Target, the growth inhibitor PemK from unclassified Nitrosomonadales: MKMQFSPQVGDVCFCHLPEEGFAKQAKLRPVIILDAAIEDGIQYLTVAKDTSQNIDKCYLGEFVVTSSTDLRVCGLVKPTKFQLNRIEKLPLSDQWFEGKIGSLPTTLHPALVRAAQETGLI

Starting design, a 69-residue minibinder: MIKLSKEERDDILFATLMTLFLRYAEELKSKGDKETINLYRENKKKNRKKYKKKFKEMFKELDKVFAEI

Co-folded model of the target and the binder:
């Protein structure tokens, strides 16, 4: 609450992602900020979720961060996959967001464009 | 948590890409990253009808920066 950050598109943040299934709790996971908007006085962030599953496969709408340089800029400690077909809109609050850990480097822009095209959107 | 329609997701993703291109336009030009700049041009051409009005100012600025390539 007191510790407000000003997230920008392309930032990588830690987020308490909602989980599906019985008795599941939100987990703290990296996300990419895709949008920030104010609606009815509440600030919302739209994020692309990460997964650690099936890193060796890149399904439609996904891209993987693997190079040590890219991981460092993103603030990631291990190969990570982001899913543009799994985006969430969450209020900016301490309930959901812990803070910025990095940002998406320009070397990953082609991968982001390709993944977005694969969702059928651009 | 708010669910997004397909159209809302599409608009957000396109806006995200345009914002990143704007933020890094001078870096992309300076590096001579023609492949990434061509991705911008191809995506604009493919999506021109849908987004020309919504993103008019972003397209104008990006085209200005990239015009020398």
């Amino acid at each position: 609450m007191k510790m407000q950050f000003s997230p920008q598109v392309g930032d990588v943040c830690f987020c308490h992602l909602p989980e599906e299934g019985f008795a599941k709790q939100a987990k703290l996971r990296p996300v990419i900020i895709l949008d920030a908007a104010i609606e009815d006085g509440i600030q919302y962030l739209t994020v692309a979720k990460d997964t650690s599953q099936n890193i060796d496969k890149c399904y439609l709408g996904e891209f993987v961060v693997t190079s040590s340089t890219d991981l460092r800029v993103c603030g990631l400690v291990k190969p990570t996959k982001f899913q543009l077909n799994r985006i969430e809109k969450l209020p900016l609050s301490d309930q959901w967001f812990e803070g910025k850990i990095g940002s998406l480097p320009t070397t990953l822009h082609p991968a982001l464009v390709r993944a977005a095209q694969e969702t059928g959107l651009i | 948590m708010i669910k997004l329609s397909k159209e809302e997701r599409d608009d957000i993703l396109f806006a995200t890409l345009m914002t990143l291109f704007l933020r890094y336009a001078e870096e992309l030009k300076s590096k001579g990253d023609k492949e990434t700049i061509n991705l911008y041009r191809e995506n604009k051409k493919k999506n021109r009808k849908k987004y020309k009005k919504k993103f008019k100012e972003m397209f104008k600025e990006l085209d200005k920066v990239f015009a020398e390539i």

The site combines nonpolar target residues, including V9, L34, I87, L112, V113, L121 and I122, with polar ones such as T106 and H109. The binder lays its first helix across this surface, while its N-terminal loop pairs with the target strand at K89 and its second helix reaches target P110, V113 and I122.

All structures and binding outcomes here come from computation, not from measurement. Each mutant is made from, and compared with, the reference: the best design up to that point.

What does L17Y, in the middle of the binder's first helix, do?

Prediction: The mutant underperforms the starting design in silico, so L17 stays. The leucine rests against target L112, V113 and I122. The tyrosine mutant cannot be placed reliably, so its contacts are unknown, though a large ring with a hydroxyl may fit this nonpolar patch poorly.

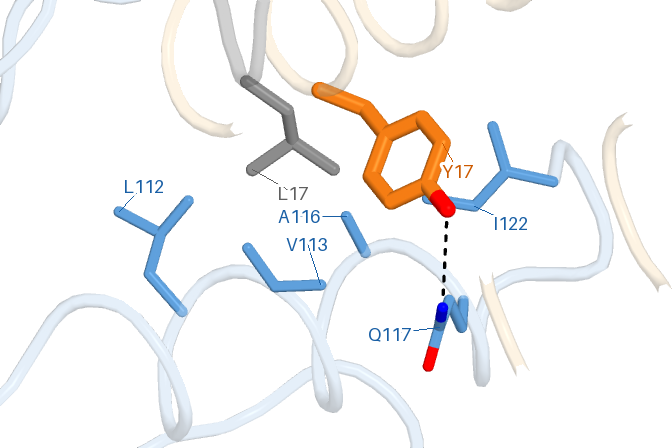
Binder L17Y, with the old side chain gray, the new one orange, and target L112, V113, A116, Q117 and I122 blue. Here and below, any dashes link polar atoms that lie close in one sampled model; the text goes by what most predictions agree on, which may be fewer bonds.

How does the binder fare with D10G, early in the first helix?

Prediction: It is more likely to bind, by the model, and becomes the reference. Aspartate lay against target L121, whereas glycine only grazes L121 and I122. Binder L13 gains target I87 and I122, although binder E27 loses its hydrogen bond to target T106. Removing the side chain may let the helix settle against the target's nonpolar C-terminus.

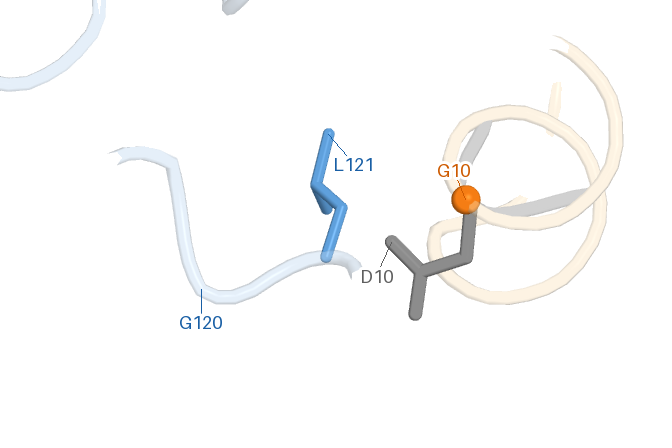
Binder D10G beside target G120 and L121.

What follows from R9V, one position earlier?

Prediction: The mutant performs about as well as the reference in silico, and R9 is kept. Arginine touches target I87 and L121, while the shorter valine reaches only L121. Binder L13 also loses target I87, L121 and I122. The contacts do not explain why these losses cost so little.

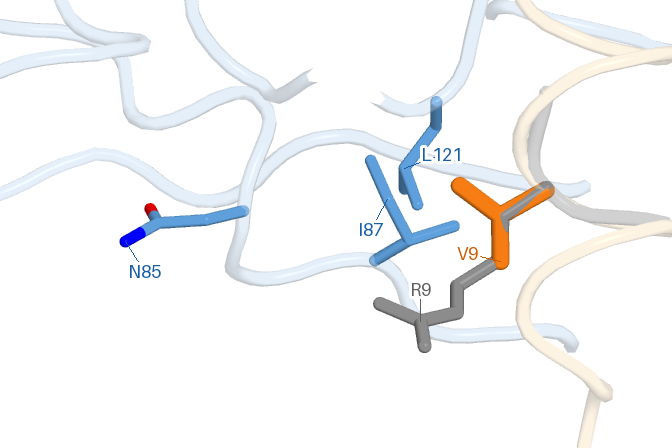
Binder R9V with target N85, I87 and L121.

Does I2A, in the N-terminal loop, make a difference?

Prediction: By the model, binding is about equally likely, and the reference stands. Isoleucine leans on target Y44 and K89 and forms a backbone hydrogen bond with K89. Alanine keeps only a faint touch on K89, which suggests that this position contributes little.

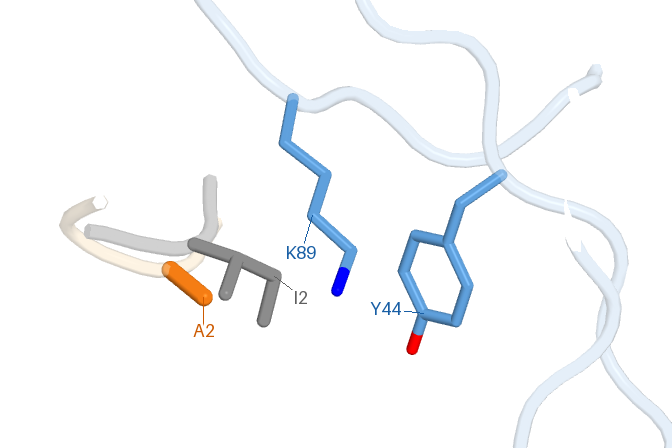
Binder I2A next to target Y44 and K89.

What happens with T16A, midway along the first helix?

Prediction: This mutant outperforms the reference in silico, and T16A is carried forward. Threonine contacted target V9 and L34 and hydrogen-bonded to the L34 backbone. Alanine retains just the L34 packing, but binder L13 gains target L34 and A116, and binder K52 hydrogen-bonds to the backbone of target Q117. A small side chain may allow a fit worth more than the lost bond.

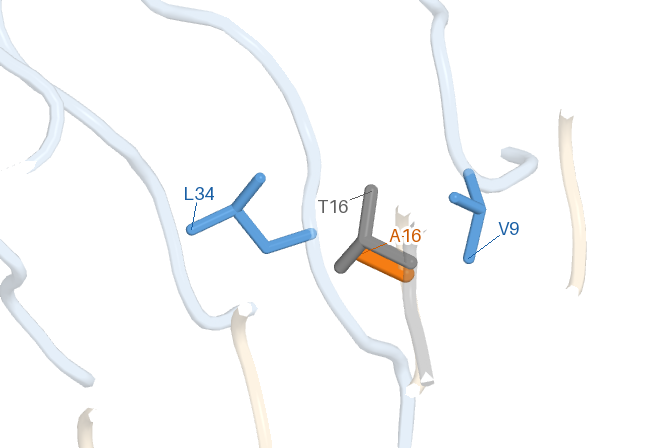
Binder T16A facing target V9 and L34.

And if I2K puts a positive charge in the N-terminal loop?

Prediction: Performance in silico is essentially unchanged, so I2 remains. Lysine preserves the contacts with target Y44 and K89, including the backbone hydrogen bond, and adds a salt bridge to target E39. Binder L17 meanwhile loses target V113. Salt bridges exposed to water often yield little, which may apply here.

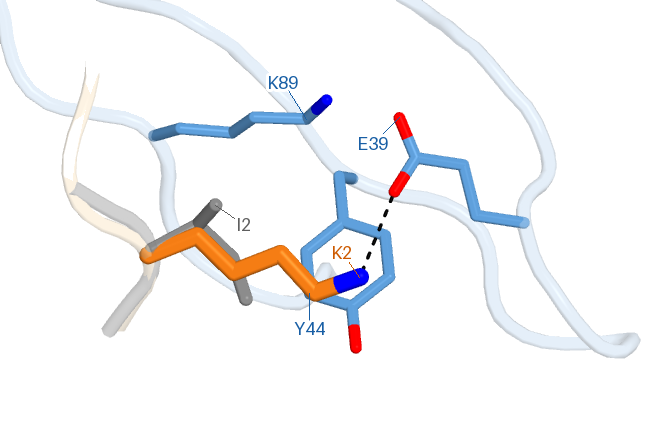
Binder I2K among target E39, Y44 and K89.

What comes of T19N, a polar exchange in the first helix?

Prediction: The model finds this mutant more likely to bind, making it the new reference. Both threonine and asparagine touch target V9, so the benefit may be indirect. One turn along, binder R23 gains packing and a hydrogen bond with target Q8. Binder L13 trades target L34 and I122 for L121, and binder F14 also loses target I122.

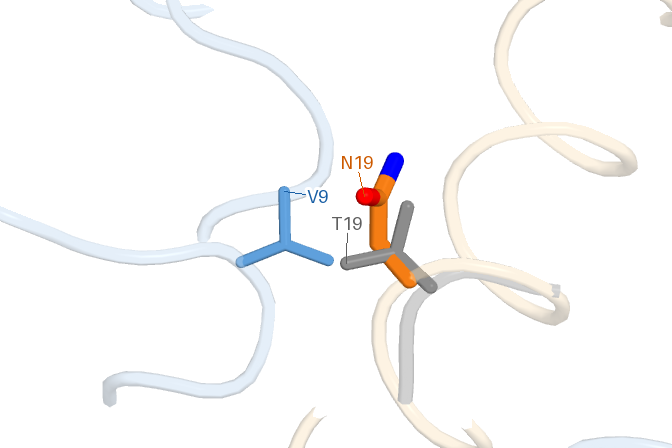
Binder T19N alongside target V9.

How does L20H, at the next position, compare?

Prediction: It underperforms in silico by a wide margin, and L20 is retained. Leucine covers target V9 and G10. Histidine instead meets target L104 and H109, hydrogen-bonding to the latter, while binder L17 loses target L112 and binder R23 stops packing against target Q8. The new bond apparently cannot repay the loss of well-fitted nonpolar packing at the center of the interface.

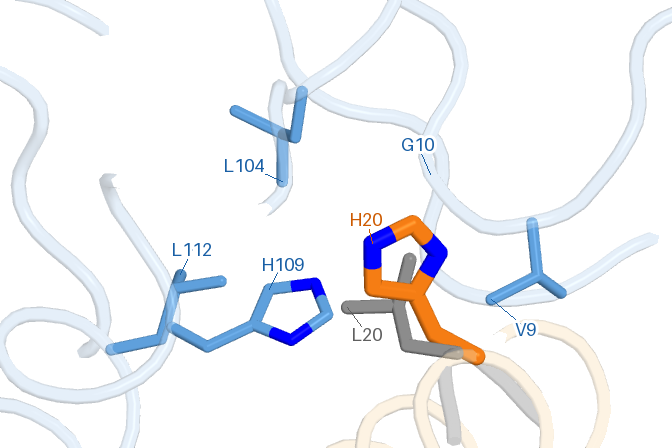
Binder L20H with target V9, G10, L104, H109 and L112.

What is the effect of N47S, in the second helix?

Prediction: The mutant is about as likely to bind as the reference, by the model, and is not adopted. Asparagine only brushes target I122, and serine has no lasting contact with the target. Contacts shift around binder L13 and F14, but position 47 itself seems peripheral.

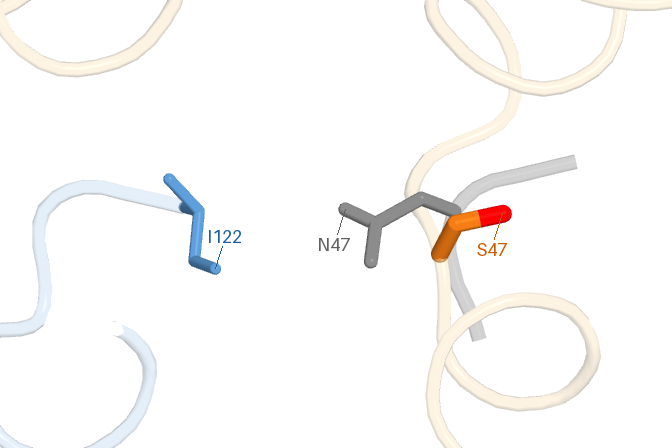
Binder N47S near target I122.

What if L13Y adds an aromatic ring to the first helix?

Prediction: Binding becomes far less likely, by the model, so L13 stays. Leucine contacts target L84, I87 and L121. Tyrosine keeps these, adds target L34, A116, T119 and I122, and hydrogen-bonds to the L84 backbone. Farther along, however, binder L20 loses target G10, and binder R23 loses its salt bridge to target D11. The bulky ring may displace the helix, making the extra local contacts a poor guide.

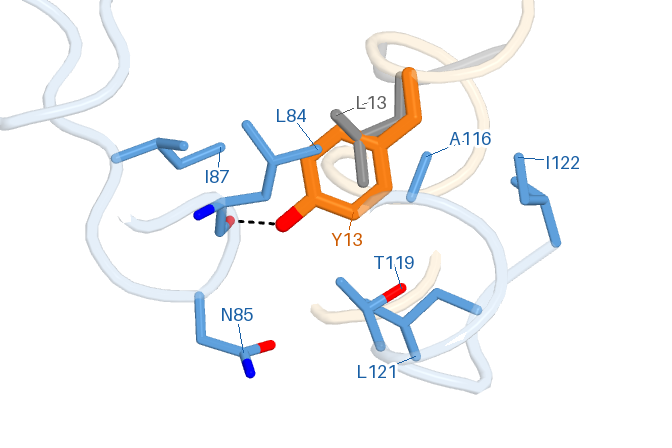
Binder L13Y amid target L84, I87, A116, T119, L121 and I122.

How does the first helix respond to A16L?

Prediction: The mutant greatly underperforms in silico, and the reference keeps A16. Alanine touches target L34, and leucine extends to target L112 as well, but binder L20 loses target G10. Since alanine also did better than threonine, the likely reading is that this spot has room for only a small side chain.

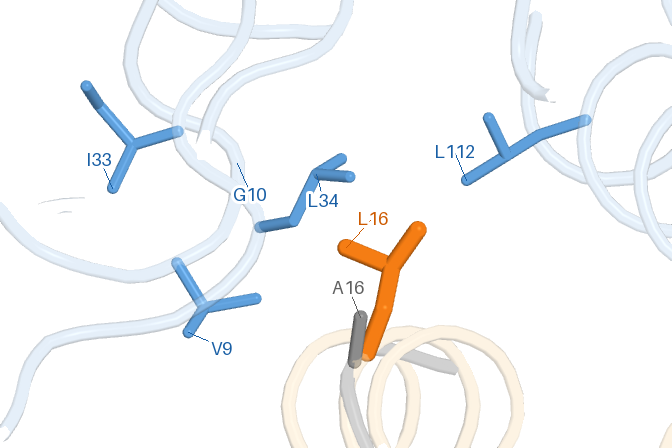
Binder A16L with target V9, G10, I33, L34 and L112.

Where does N43V, in the second helix, leave the design?

Prediction: It outperforms the reference in silico and takes its place. Asparagine made glancing contact with target Q117 and I122, and valine adds only a light touch on target V113. The larger change is at binder Y40, which now rests on target H109 and V113 and hydrogen-bonds to H109. Valine may help seat the second helix, offsetting the contacts lost between binder N19 and target V9 and between binder F21 and target V113.

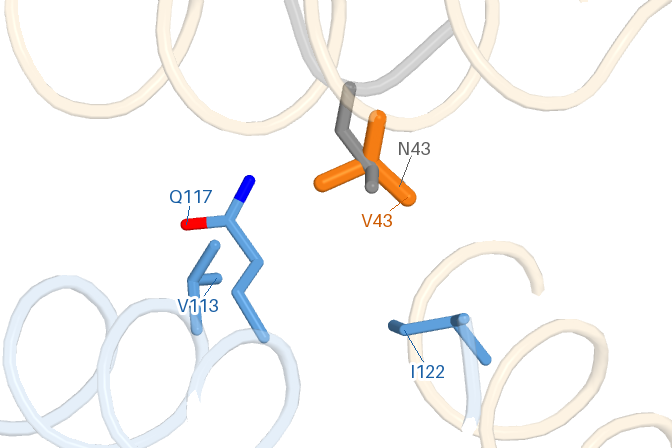
Binder N43V opposite target V113, Q117 and I122.

What does L13E do by bringing a negative charge to the first helix?

Prediction: The model sees little change in the likelihood of binding, and L13 is kept. In this reference, leucine touches target I87, T119 and L121. Glutamate lies against target T119 and I122 and hydrogen-bonds to T119, while binder L4 and I12 pick up target I87. Taken with L13Y, this suggests that bulk matters more here than polarity.

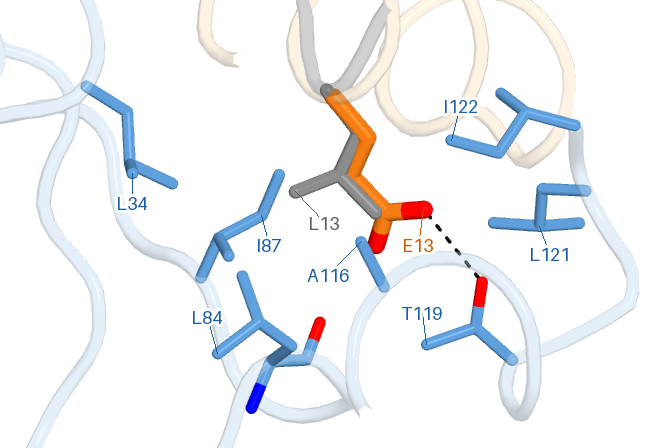
Binder L13E surrounded by target L34, L84, I87, T119, L121 and I122.

How does L4A, in the N-terminal loop, turn out?

Prediction: The mutant is less likely to bind, by the model, and is set aside. Leucine lies along target K89, whereas alanine holds no stable contact. Binder I2 also loses target Y44, and binder Y40 loses its hydrogen bond to target H109. The leucine probably helps anchor the loop against the hydrocarbon part of the lysine.

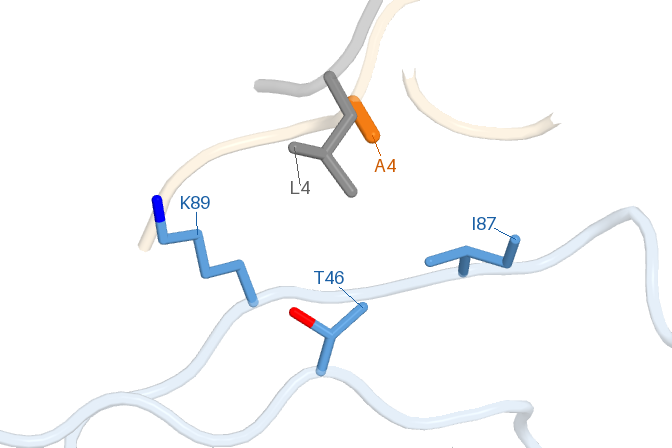
Binder L4A near target T46, I87 and K89.

Does Y24H, late in the first helix, change the outlook?

Prediction: Mutant and reference are roughly level in silico, so Y24 remains. Histidine meets target T106 and H109 just as tyrosine does. Either flat, partly polar ring appears to suit this more polar end of the site.

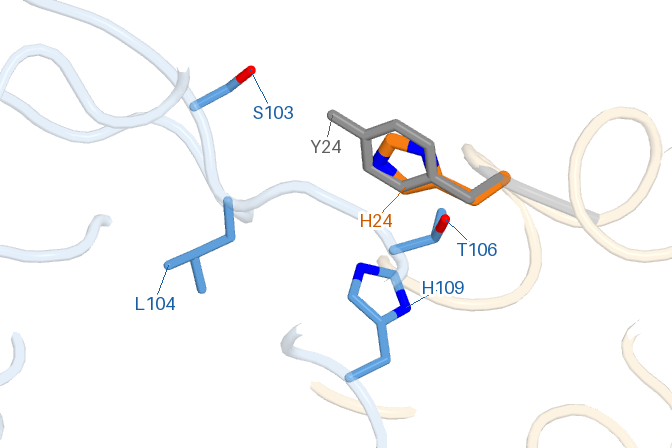
Binder Y24H beside target S103, L104, T106 and H109.

What about I2Y, back in the N-terminal loop?

Prediction: Binding is neither clearly more nor less likely, by the model, and the reference is unchanged. Tyrosine keeps the packing and backbone hydrogen bond with target K89 but gives up target Y44. Binder L4 gains target I87, and binder V43 gains target Q117. As with alanine and lysine, the side chain's identity seems to matter little.

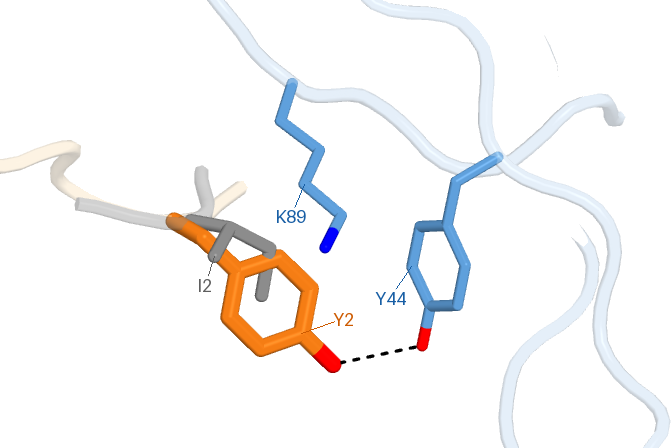
Binder I2Y with target Y44 and K89.

What results from G10N, early in the first helix?

Prediction: In silico the mutant underperforms, so glycine stays. Asparagine presses on target L121, which glycine only skimmed. Despite some gains elsewhere, binder I12, L20 and T36 lose target L34, V9 and P110, respectively. Both neutral asparagine and charged aspartate trail glycine, which points to crowding rather than charge alone.

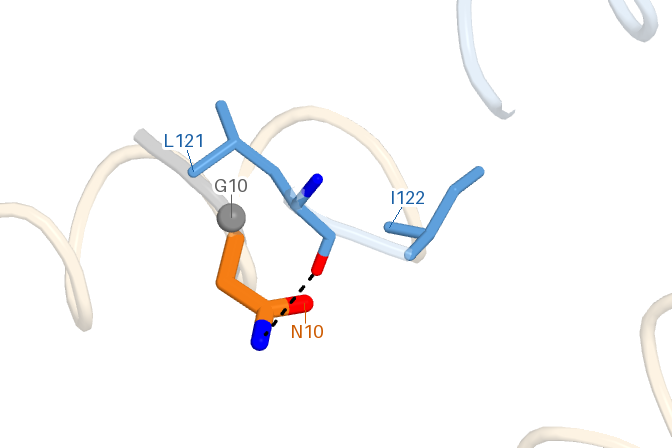
Binder G10N next to target L121 and I122.

The best design overall carries D10G+T16A+T19N+N43V and is far more likely to bind than the starting design, by the model. Its sequence: MIKLSKEERGDILFAALMNLFLRYAEELKSKGDKETINLYREVKKKNRKKYKKKFKEMFKELDKVFAEI

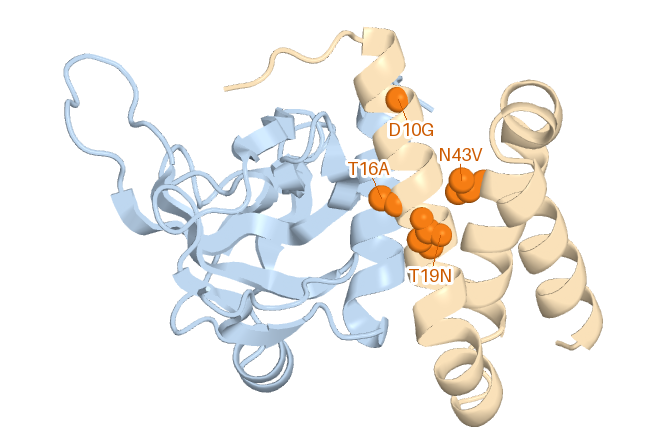
The whole final complex, with the target pale blue, the binder pale orange, and the side chains that differ from the start as orange spheres.

What does PemK want from a binder?

The predictions favor a helix with a closely fitted aliphatic face: binder I12 against target L34 and T46, binder L17 against target L112, V113 and A116, and binder L20 against target V9 and H109. They also favor very small residues on that face, with glycine at binder position 10 and alanine at 16. Position 13 accepts leucine or glutamate.

Around this core, the modelled interface is more polar. Binder R23 engages target Q8, D11 and the V9 backbone, and binder E27 and K31 hydrogen-bond to target T106, though none of these binder residues was varied. Asparagine at binder position 19 and valine at 43 are favored, perhaps because they help place binder R23 and Y40. Leucine is preferred to alanine at position 4, while positions 2, 9, 24 and 47 tolerate the replacements tried.

The predictions argue against tyrosine at binder position 13 or 17, histidine at 20, and larger side chains at 10 or 16, even when such mutations add a contact or a hydrogen bond.